A nanobody against a Caulobacter iron chaperone

The binder covers a patch of strands and neighbouring loops on an iron chaperone from an unclassified Caulobacter, a surface that mixes hydrophobic side chains with polar and positively charged ones. Every structure and outcome here comes from computation, not from measurement.

Target sequence: MVQSTAASVDDFLREVDLERRPALDRLRSLCRETFGADSELMAFGMPAYGDPKAPWIAFNSQKQHIALYAGQGAIERFGDRLGAASCGKGCIRWRRPDRMDFDVIADILADVKARKASGCA

Starting nanobody (VHH): EVQLQASGGGLVQAGGSLRLSCAASRSIFKDSISGWYRQAPGKQRELVASIESDDDTNYPDSVKGRFAISRDNAENTVYLQMNSLKPEDTAVYYCNTLTSNMEAFWGQGTQVTVSS

The two are predicted to dock like this:
């Protein structure tokens, strides 16, 4: 597993813009709470949760926005509740950290976890 | 089943350029995250370029300004342009992709050797 030897999520968060750090810290906390701290790794240059070959969740701080990669199914199921967020296939993007709805995000993470558990993954 | 093929490596003199290609057997790069990594003997694999689903790119300081990642969805290919190559860039280079369905694929490596 190649990605497990990359820089830590702690290092990643030290490098993000200070304006975004509180929101990314909160997102990390939700991910760790939902999937367990032992599922946390760096994959594709970003914080991820699950298996490097098939991560369940990943997030990043991009030039224009914060992105949450939750998979196409989750985006489709939660599209109505995402409000001002921009959605691509498999990802949700927020230009402004203060527009992130962490109640919806928590529900998305729980949904991803529940689907992995029911499929034995 | 998706196969990634990394190619374009070889022997080049310091200061030279190479362009690596990561081709897919089917269309997978649209809305995906792709990256190029390298691994020298006895060292850990390190990310040298990434391109996000919105085409945002990222590079470590060691290659910033010298390397450029790009994606061509029509050709089902991700590229790494490497300029001003140095002997310390010598490594096996690998590409990977995370799709919008959260499936990860890795290519076989291609050797880059930069002579002084």
């Amino acid at each position: 597993m190649v990605q497990s030897t990359a820089a830590s999520v702690d290092d990643f968060l030290r490098e993000v813009d200070l304006e975004r750090r509180p929101a990314l810290d909160r997102l990390r906390s939700l991910c760790r709470e939902t999937f367990g701290a032992d599922s946390e790794l760096m994959a594709f240059g970003m914080p991820a949760y699950g298996d490097p070959k098939a991560p369940w969740i990943a997030f990043n701080s991009q030039k224009q926005h914060i992105a949450l990669y939750a998979g196409q199914g989750a985006i489709e199921r939660f599209g109505d509740r995402l409000g001002a967020a921009s959605c691509g296939k498999g990802c949700i993007r927020w230009r402004r950290p203060d527009r992130m709805d962490f109640d919806v995000i928590a529900d998305i993470l729980a949904d991803v976890k529940a689907r992995k558990a029911s499929g034995c993954a | 089943e998706v196969q990634l093929q990394a190619s374009g490596g070889g022997l080049v003199q310091a200061g030279g350029s190479l362009r690596l290609s990561c081709a897919a057997s089917r269309s997978i790069f649209k809305d995906s995250i792709s990256g190029w990594y390298r691994q020298a003997p006895g060292k850990q694999r390190e990310l040298v370029a990434s391109i996000e689903s919105d085409d945002d790119t990222n590079y470590p300081d060691s290659v910033k300004g010298r390397f450029a990642i790009s994606r061509d969805n029509a050709e089902n290919t991700v590229y790494l342009q490497m300029n001003s190559l140095k002997p310390e860039d010598t490594a096996v280079y690998y590409c990977n992709t995370l799709t919008s369905n959260m499936e990860a694929f890795w290519g076989q490596g291609t050797q880059v050797t930069v002579s002084s």

Numbering runs sequentially along each chain rather than following an antibody scheme. At the start, binder I33, N96 and L98 lie against target F44, CDR2 makes polar contacts around target Q62, and binder M102 rests near target I57. All swaps are in the binder. Each mutant is built on and compared with the reference, the best design so far.

Q: Does I33P disrupt the binder's association with the target?

A: No, association is predicted to improve. In CDR1, isoleucine touches target F44, M46 and Y69, while proline keeps M46 and Y69. Binder S53 gains hydrogen bonds to target Q62 and Y69, though binder D56 loses its salt bridge to target K63. The rigid proline may help seat the adjacent CDR2. This mutant becomes the reference.

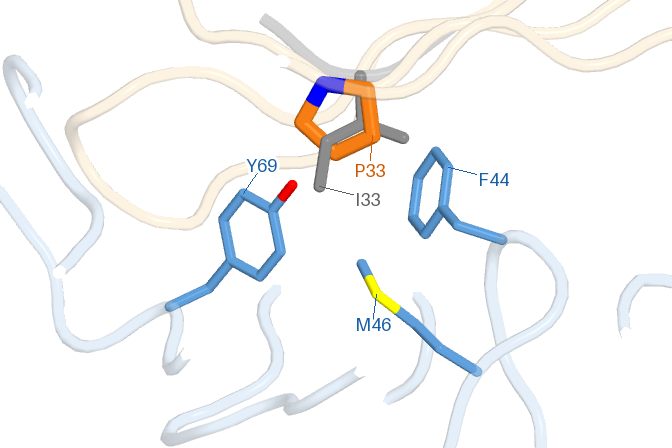
I33P beside target F44, M46 and Y69, with the old side chain gray, the new one orange and target residues blue. Each close-up shows one of several predicted models, with close polar atoms joined by dashes; the text counts only contacts that most of the models share.

Q: How does the E52F mutant bind the target compared with the reference?

A: It is predicted to bind more tightly. The CDR2 glutamate hydrogen-bonds to target N60, Q62 and Y69, whereas phenylalanine lies against F44, M46 and Q62. Binder P33 now reaches target F44, and binder S50 bonds to that residue's backbone. Covering the hydrophobic F44 and M46 apparently outweighs the lost polar contacts. E52F is carried forward.

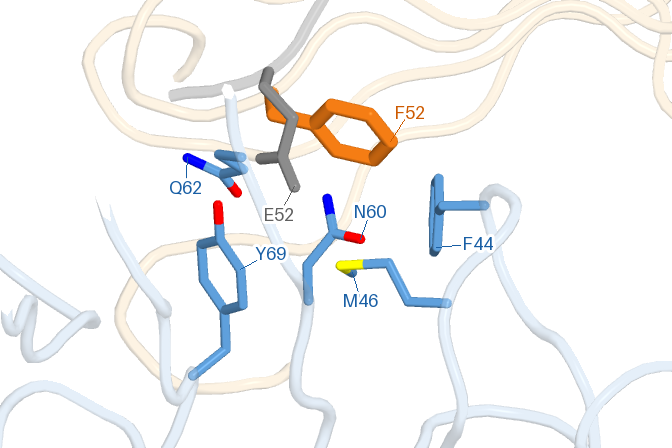
E52F with target F44, M46, N60, Q62 and Y69.

Q: Could you assess whether S50G makes a better or a worse binder?

A: A far worse one, by prediction. Serine in CDR2 hydrogen-bonds to the backbone of target F44, but glycine makes no lasting contact, and binder P33 also slips off F44. The small hydroxyl probably helps hold this part of the interface together. The reference keeps S50.

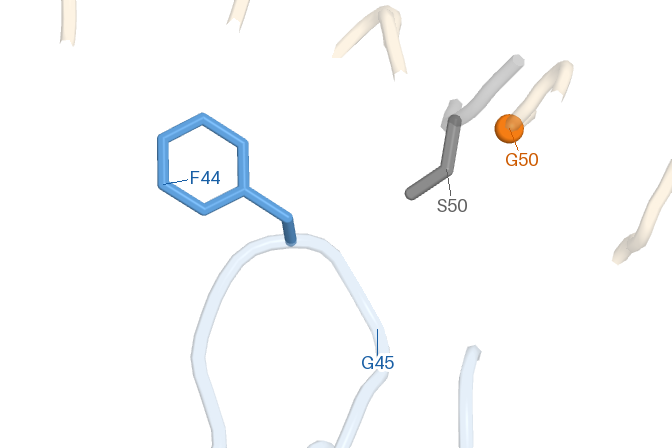
S50G near target F44 and G45.

Q: Does M102I disrupt association with the target?

A: Yes, the predicted disruption is severe. Methionine in CDR3 nestles among target W56, I57, Y69, A70 and G71. With isoleucine, the binder cannot be placed reliably. Both side chains are hydrophobic, so shape is the likely issue, with a long, flexible chain fitting where a branched one does not. M102 stays.

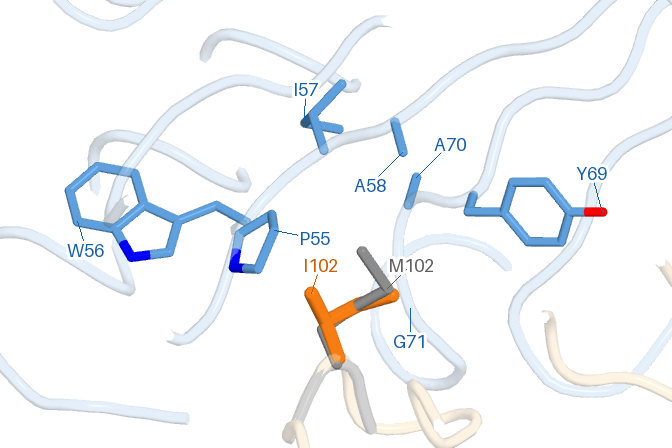
M102I among target W56, I57, Y69, A70 and G71.

Q: Describe how P33S+D54S binds compared with the reference.

A: It is expected to bind much more weakly. Serine at CDR1 position 33 only grazes target F44, M46 and Y69, which proline packs against. In CDR2, S54 retains the aspartate's hydrogen bond to target Q62 but loses its packing with Q62 and H65. Either loss could matter, and both swaps are dropped.

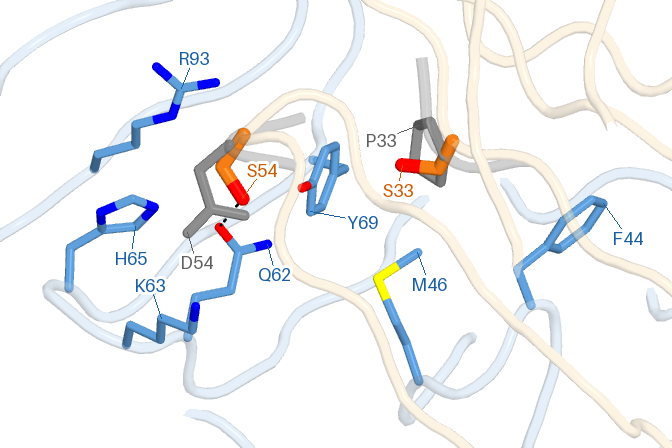
P33S+D54S with target F44, M46, Q62, H65 and Y69.

Q: Is S53L+D56S a better or a worse binder?

A: A much worse binder, as modelled. In CDR2, leucine gives up serine's hydrogen bonds to target Y69 and hardly reaches Y69 or R93. S56 loses the aspartate's hold on target K63, including a bond to its backbone. The loop seems to loosen at both positions, so neither swap alone can be blamed. The reference stands.

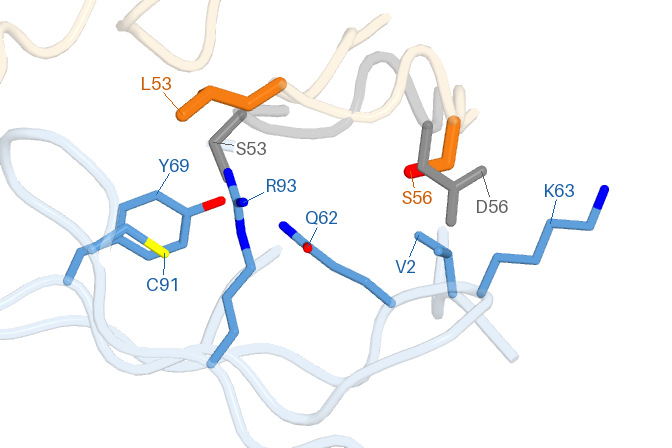
S53L+D56S near target Q62, K63, Y69 and R93.

Q: Does D31W+S34R disrupt the binder's association?

A: Yes, association is predicted to suffer greatly. In the reference's CDR1, D31 forms a salt bridge with target R93 and S34 just brushes target F44. The mutant has no dependable modelled position. Added bulk, or a more positive loop near target K89 and R93, could be responsible. Neither swap is kept.

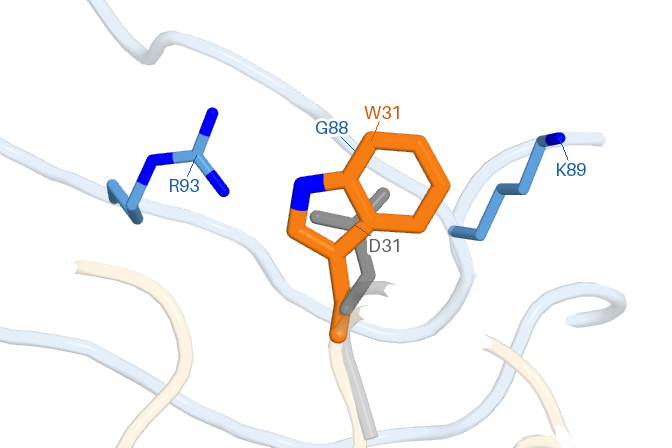
D31W beside target G88, K89 and R93.

Q: How does S53T+S100A bind relative to the reference?

A: It is predicted to bind more weakly. In CDR2, threonine still bonds to target Y69 and adds R93, but the bond from the binder's backbone to Y69 goes. In CDR3, alanine preserves serine's backbone pairing with target Q72 and its packing on K89. Elsewhere, binder D31 loses its salt bridge and P33 leaves target F44. These modest shifts do not single out a cause, and the pair is set aside.

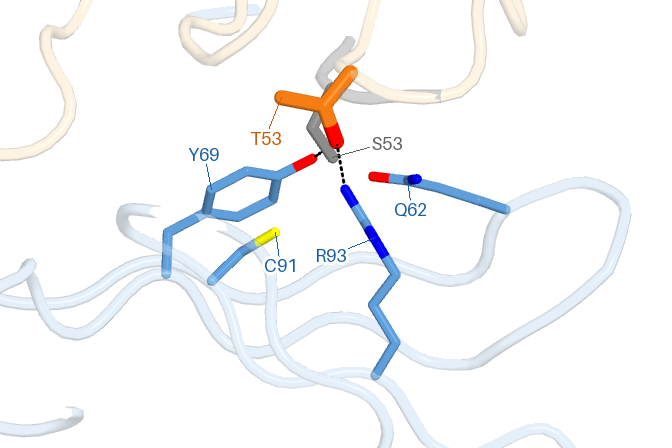
S53T with target Q62, Y69, C91 and R93.

Q: Would you judge G35N a better or a worse binder?

A: A far worse binder, in the prediction. This CDR1 glycine only skims target F44, yet asparagine leaves the complex without a trustworthy arrangement. The absence of a side chain may be what leaves room for the target's ring. G35 remains.

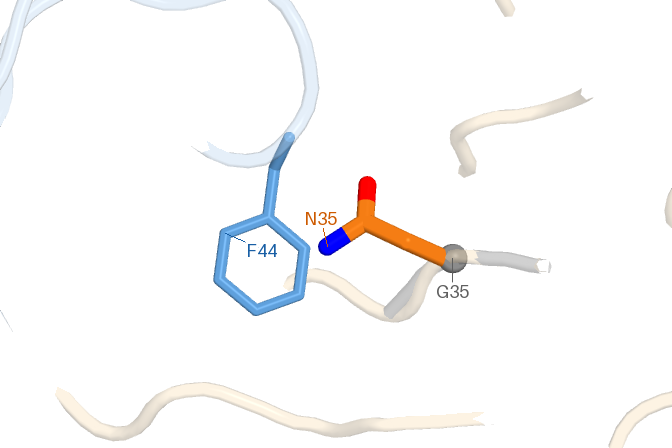
G35N laid onto the reference's pose, next to target F44.

Q: Does F52A disrupt association with the target?

A: Yes, association is computed to fall sharply. Alanine keeps contact with target Q62 but cannot reach F44 or M46. Binder P33 and S50 also lose their links to F44, and new contacts from binder A104 do not compensate. The ring evidently fills space and supports its neighbours, so F52 is retained.

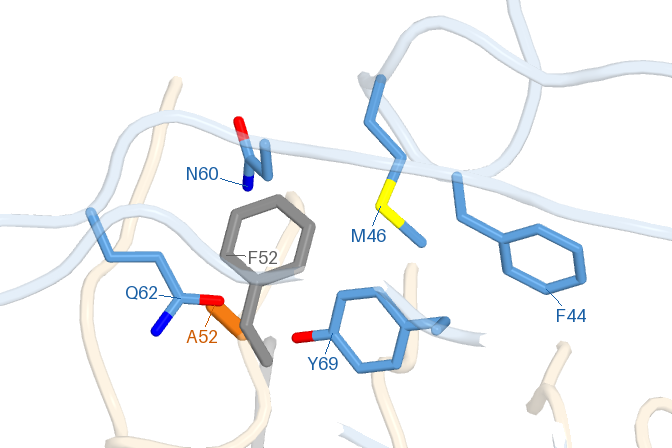
F52A with target F44, M46, N60, Q62 and Y69.

Q: Describe how F52Y+D54E binds compared with the reference.

A: It is predicted to bind about as well. Tyrosine keeps phenylalanine's packing with target M46 and Q62 and hydrogen-bonds to the F44 backbone, while binder S50 loses its own bond there. E54 gives up the aspartate's bond to target Q62 and only brushes H65. Gains and losses may cancel, and the reference is unchanged.

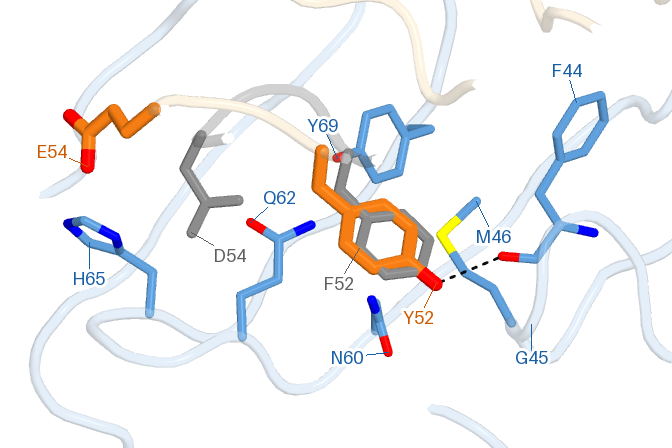
F52Y+D54E with target F44, M46, Q62 and H65.

Q: Could you assess whether L98I makes a better or a worse binder?

A: A much worse one, according to the model. Leucine in CDR3 rests against target F44 and P55, and its isomer yields no reliable placement. Moving the branch next to the backbone plausibly spoils a close fit. L98 stays.

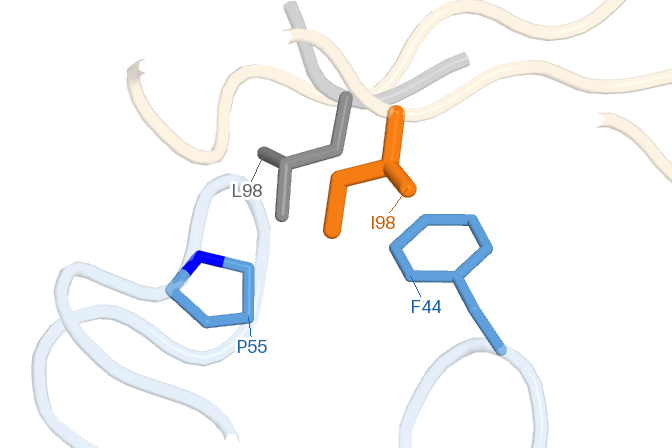
L98I beside target F44 and P55.

Q: Does F52R disrupt the binder's association?

A: Yes, a large disruption is predicted. Phenylalanine covers target F44, M46 and Q62, whereas with arginine no convincing complex emerges. A positive charge is probably costly against this largely hydrophobic spot, where aromatic rings have fared best. The swap is discarded.

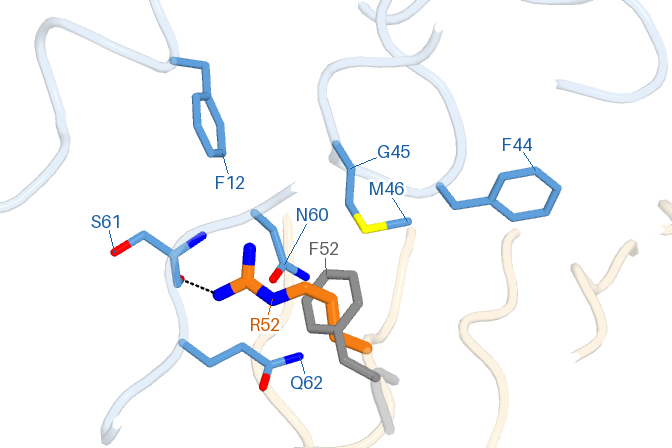
F52R near target F44, M46, N60 and Q62.

Q: How does S53P+A104Q bind compared with the reference?

A: It is predicted to bind more tightly. Proline in CDR2 gives up serine's hydrogen bonds to target Y69 but still packs against it. In CDR3, alanine touches only target A54, while glutamine also reaches F44 and bonds to the backbone of target K53. Binder D31 trades its salt bridge with target R93 for packing on K89. A stiffer CDR2, a longer reach from CDR3, or both could explain the gain. The pair enters the reference.

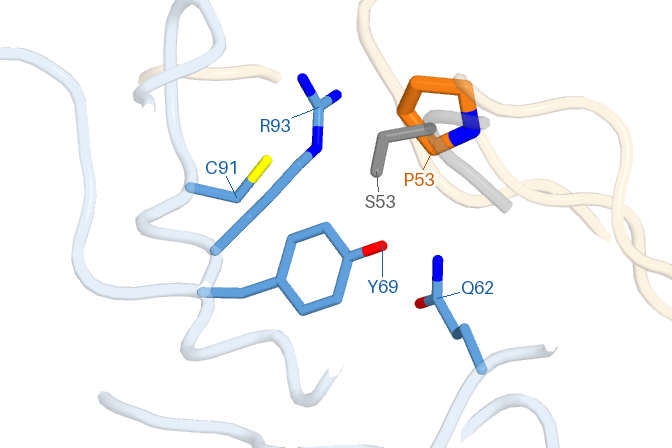
S53P with target Q62, Y69, C91 and R93.

Q: Is P33Y+S100D a better or a worse binder?

A: A far worse binder, as computed, with no dependable position on the target. In the reference, P33 fits against target F44, M46 and Y69, while S100 pairs with the backbone of target Q72 and touches K89. Tyrosine may be too large, or aspartate may upset CDR3 despite the nearby lysine. Both swaps are rejected.

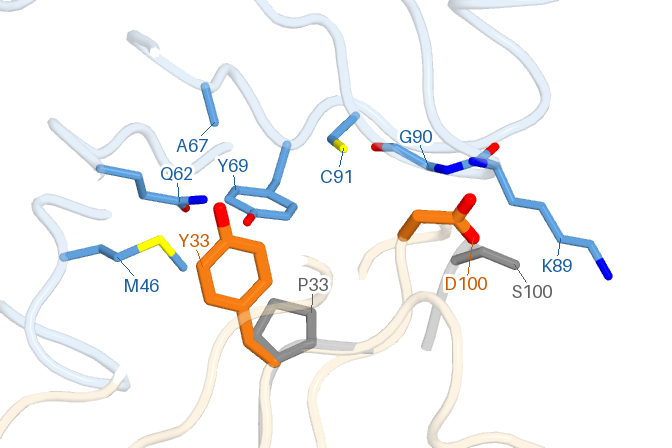
P33Y+S100D laid onto the reference's pose, near target M46, Y69 and K89.

Q: Does M102H disrupt association with the target?

A: Yes, association is predicted to weaken greatly. Histidine adds hydrogen bonds to the backbones of target W56 and G71 but loses methionine's packing on I57 and Y69. Farther away, binder Y59 and K64 lose contacts with target T5 and S4. As with isoleucine, the replacement seems unable to match methionine's flexible, nonpolar reach. M102 is kept.

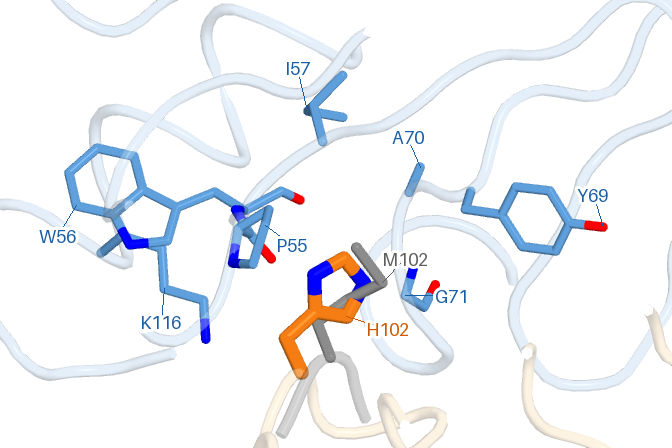
M102H among target W56, I57, Y69, A70 and G71.

The best design overall carries I33P+E52F+S53P+A104Q. It is predicted to bind far better than the starting nanobody, and its interface is modelled with confidence.

Final sequence: EVQLQASGGGLVQAGGSLRLSCAASRSIFKDSPSGWYRQAPGKQRELVASIFPDDDTNYPDSVKGRFAISRDNAENTVYLQMNSLKPEDTAVYYCNTLTSNMEQFWGQGTQVTVSS

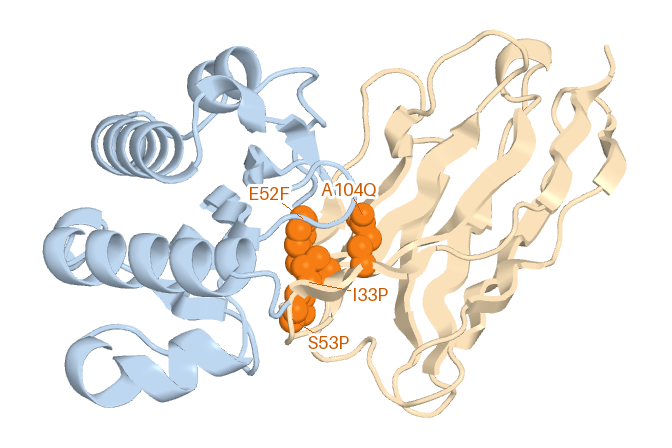
The whole final complex, with the target pale blue, the binder pale orange and side chains that differ from the start as orange spheres.

For this target, the predictions favor close packing around its F44, M46 and Y69. On the binder, that means a compact proline at 33, an aromatic ring at 52, leucine at 98 and glycine at 35, with S50 bonding to the target's F44 backbone. The site beside target I57 and Y69 prefers methionine at binder position 102.

Around that core, binder D54 and D56 hold target Q62, H65 and K63, and the backbone of binder S100 pairs with target Q72, though none of these is tested alone. Binder P53 and Q104 are favored as a pair.

The predictions argue against alanine or arginine at binder position 52, glycine at 50, asparagine at 35, isoleucine at 98 or 102, and histidine at 102. At both 52 and 102, they favor well-fitting hydrophobic contact over extra hydrogen bonds.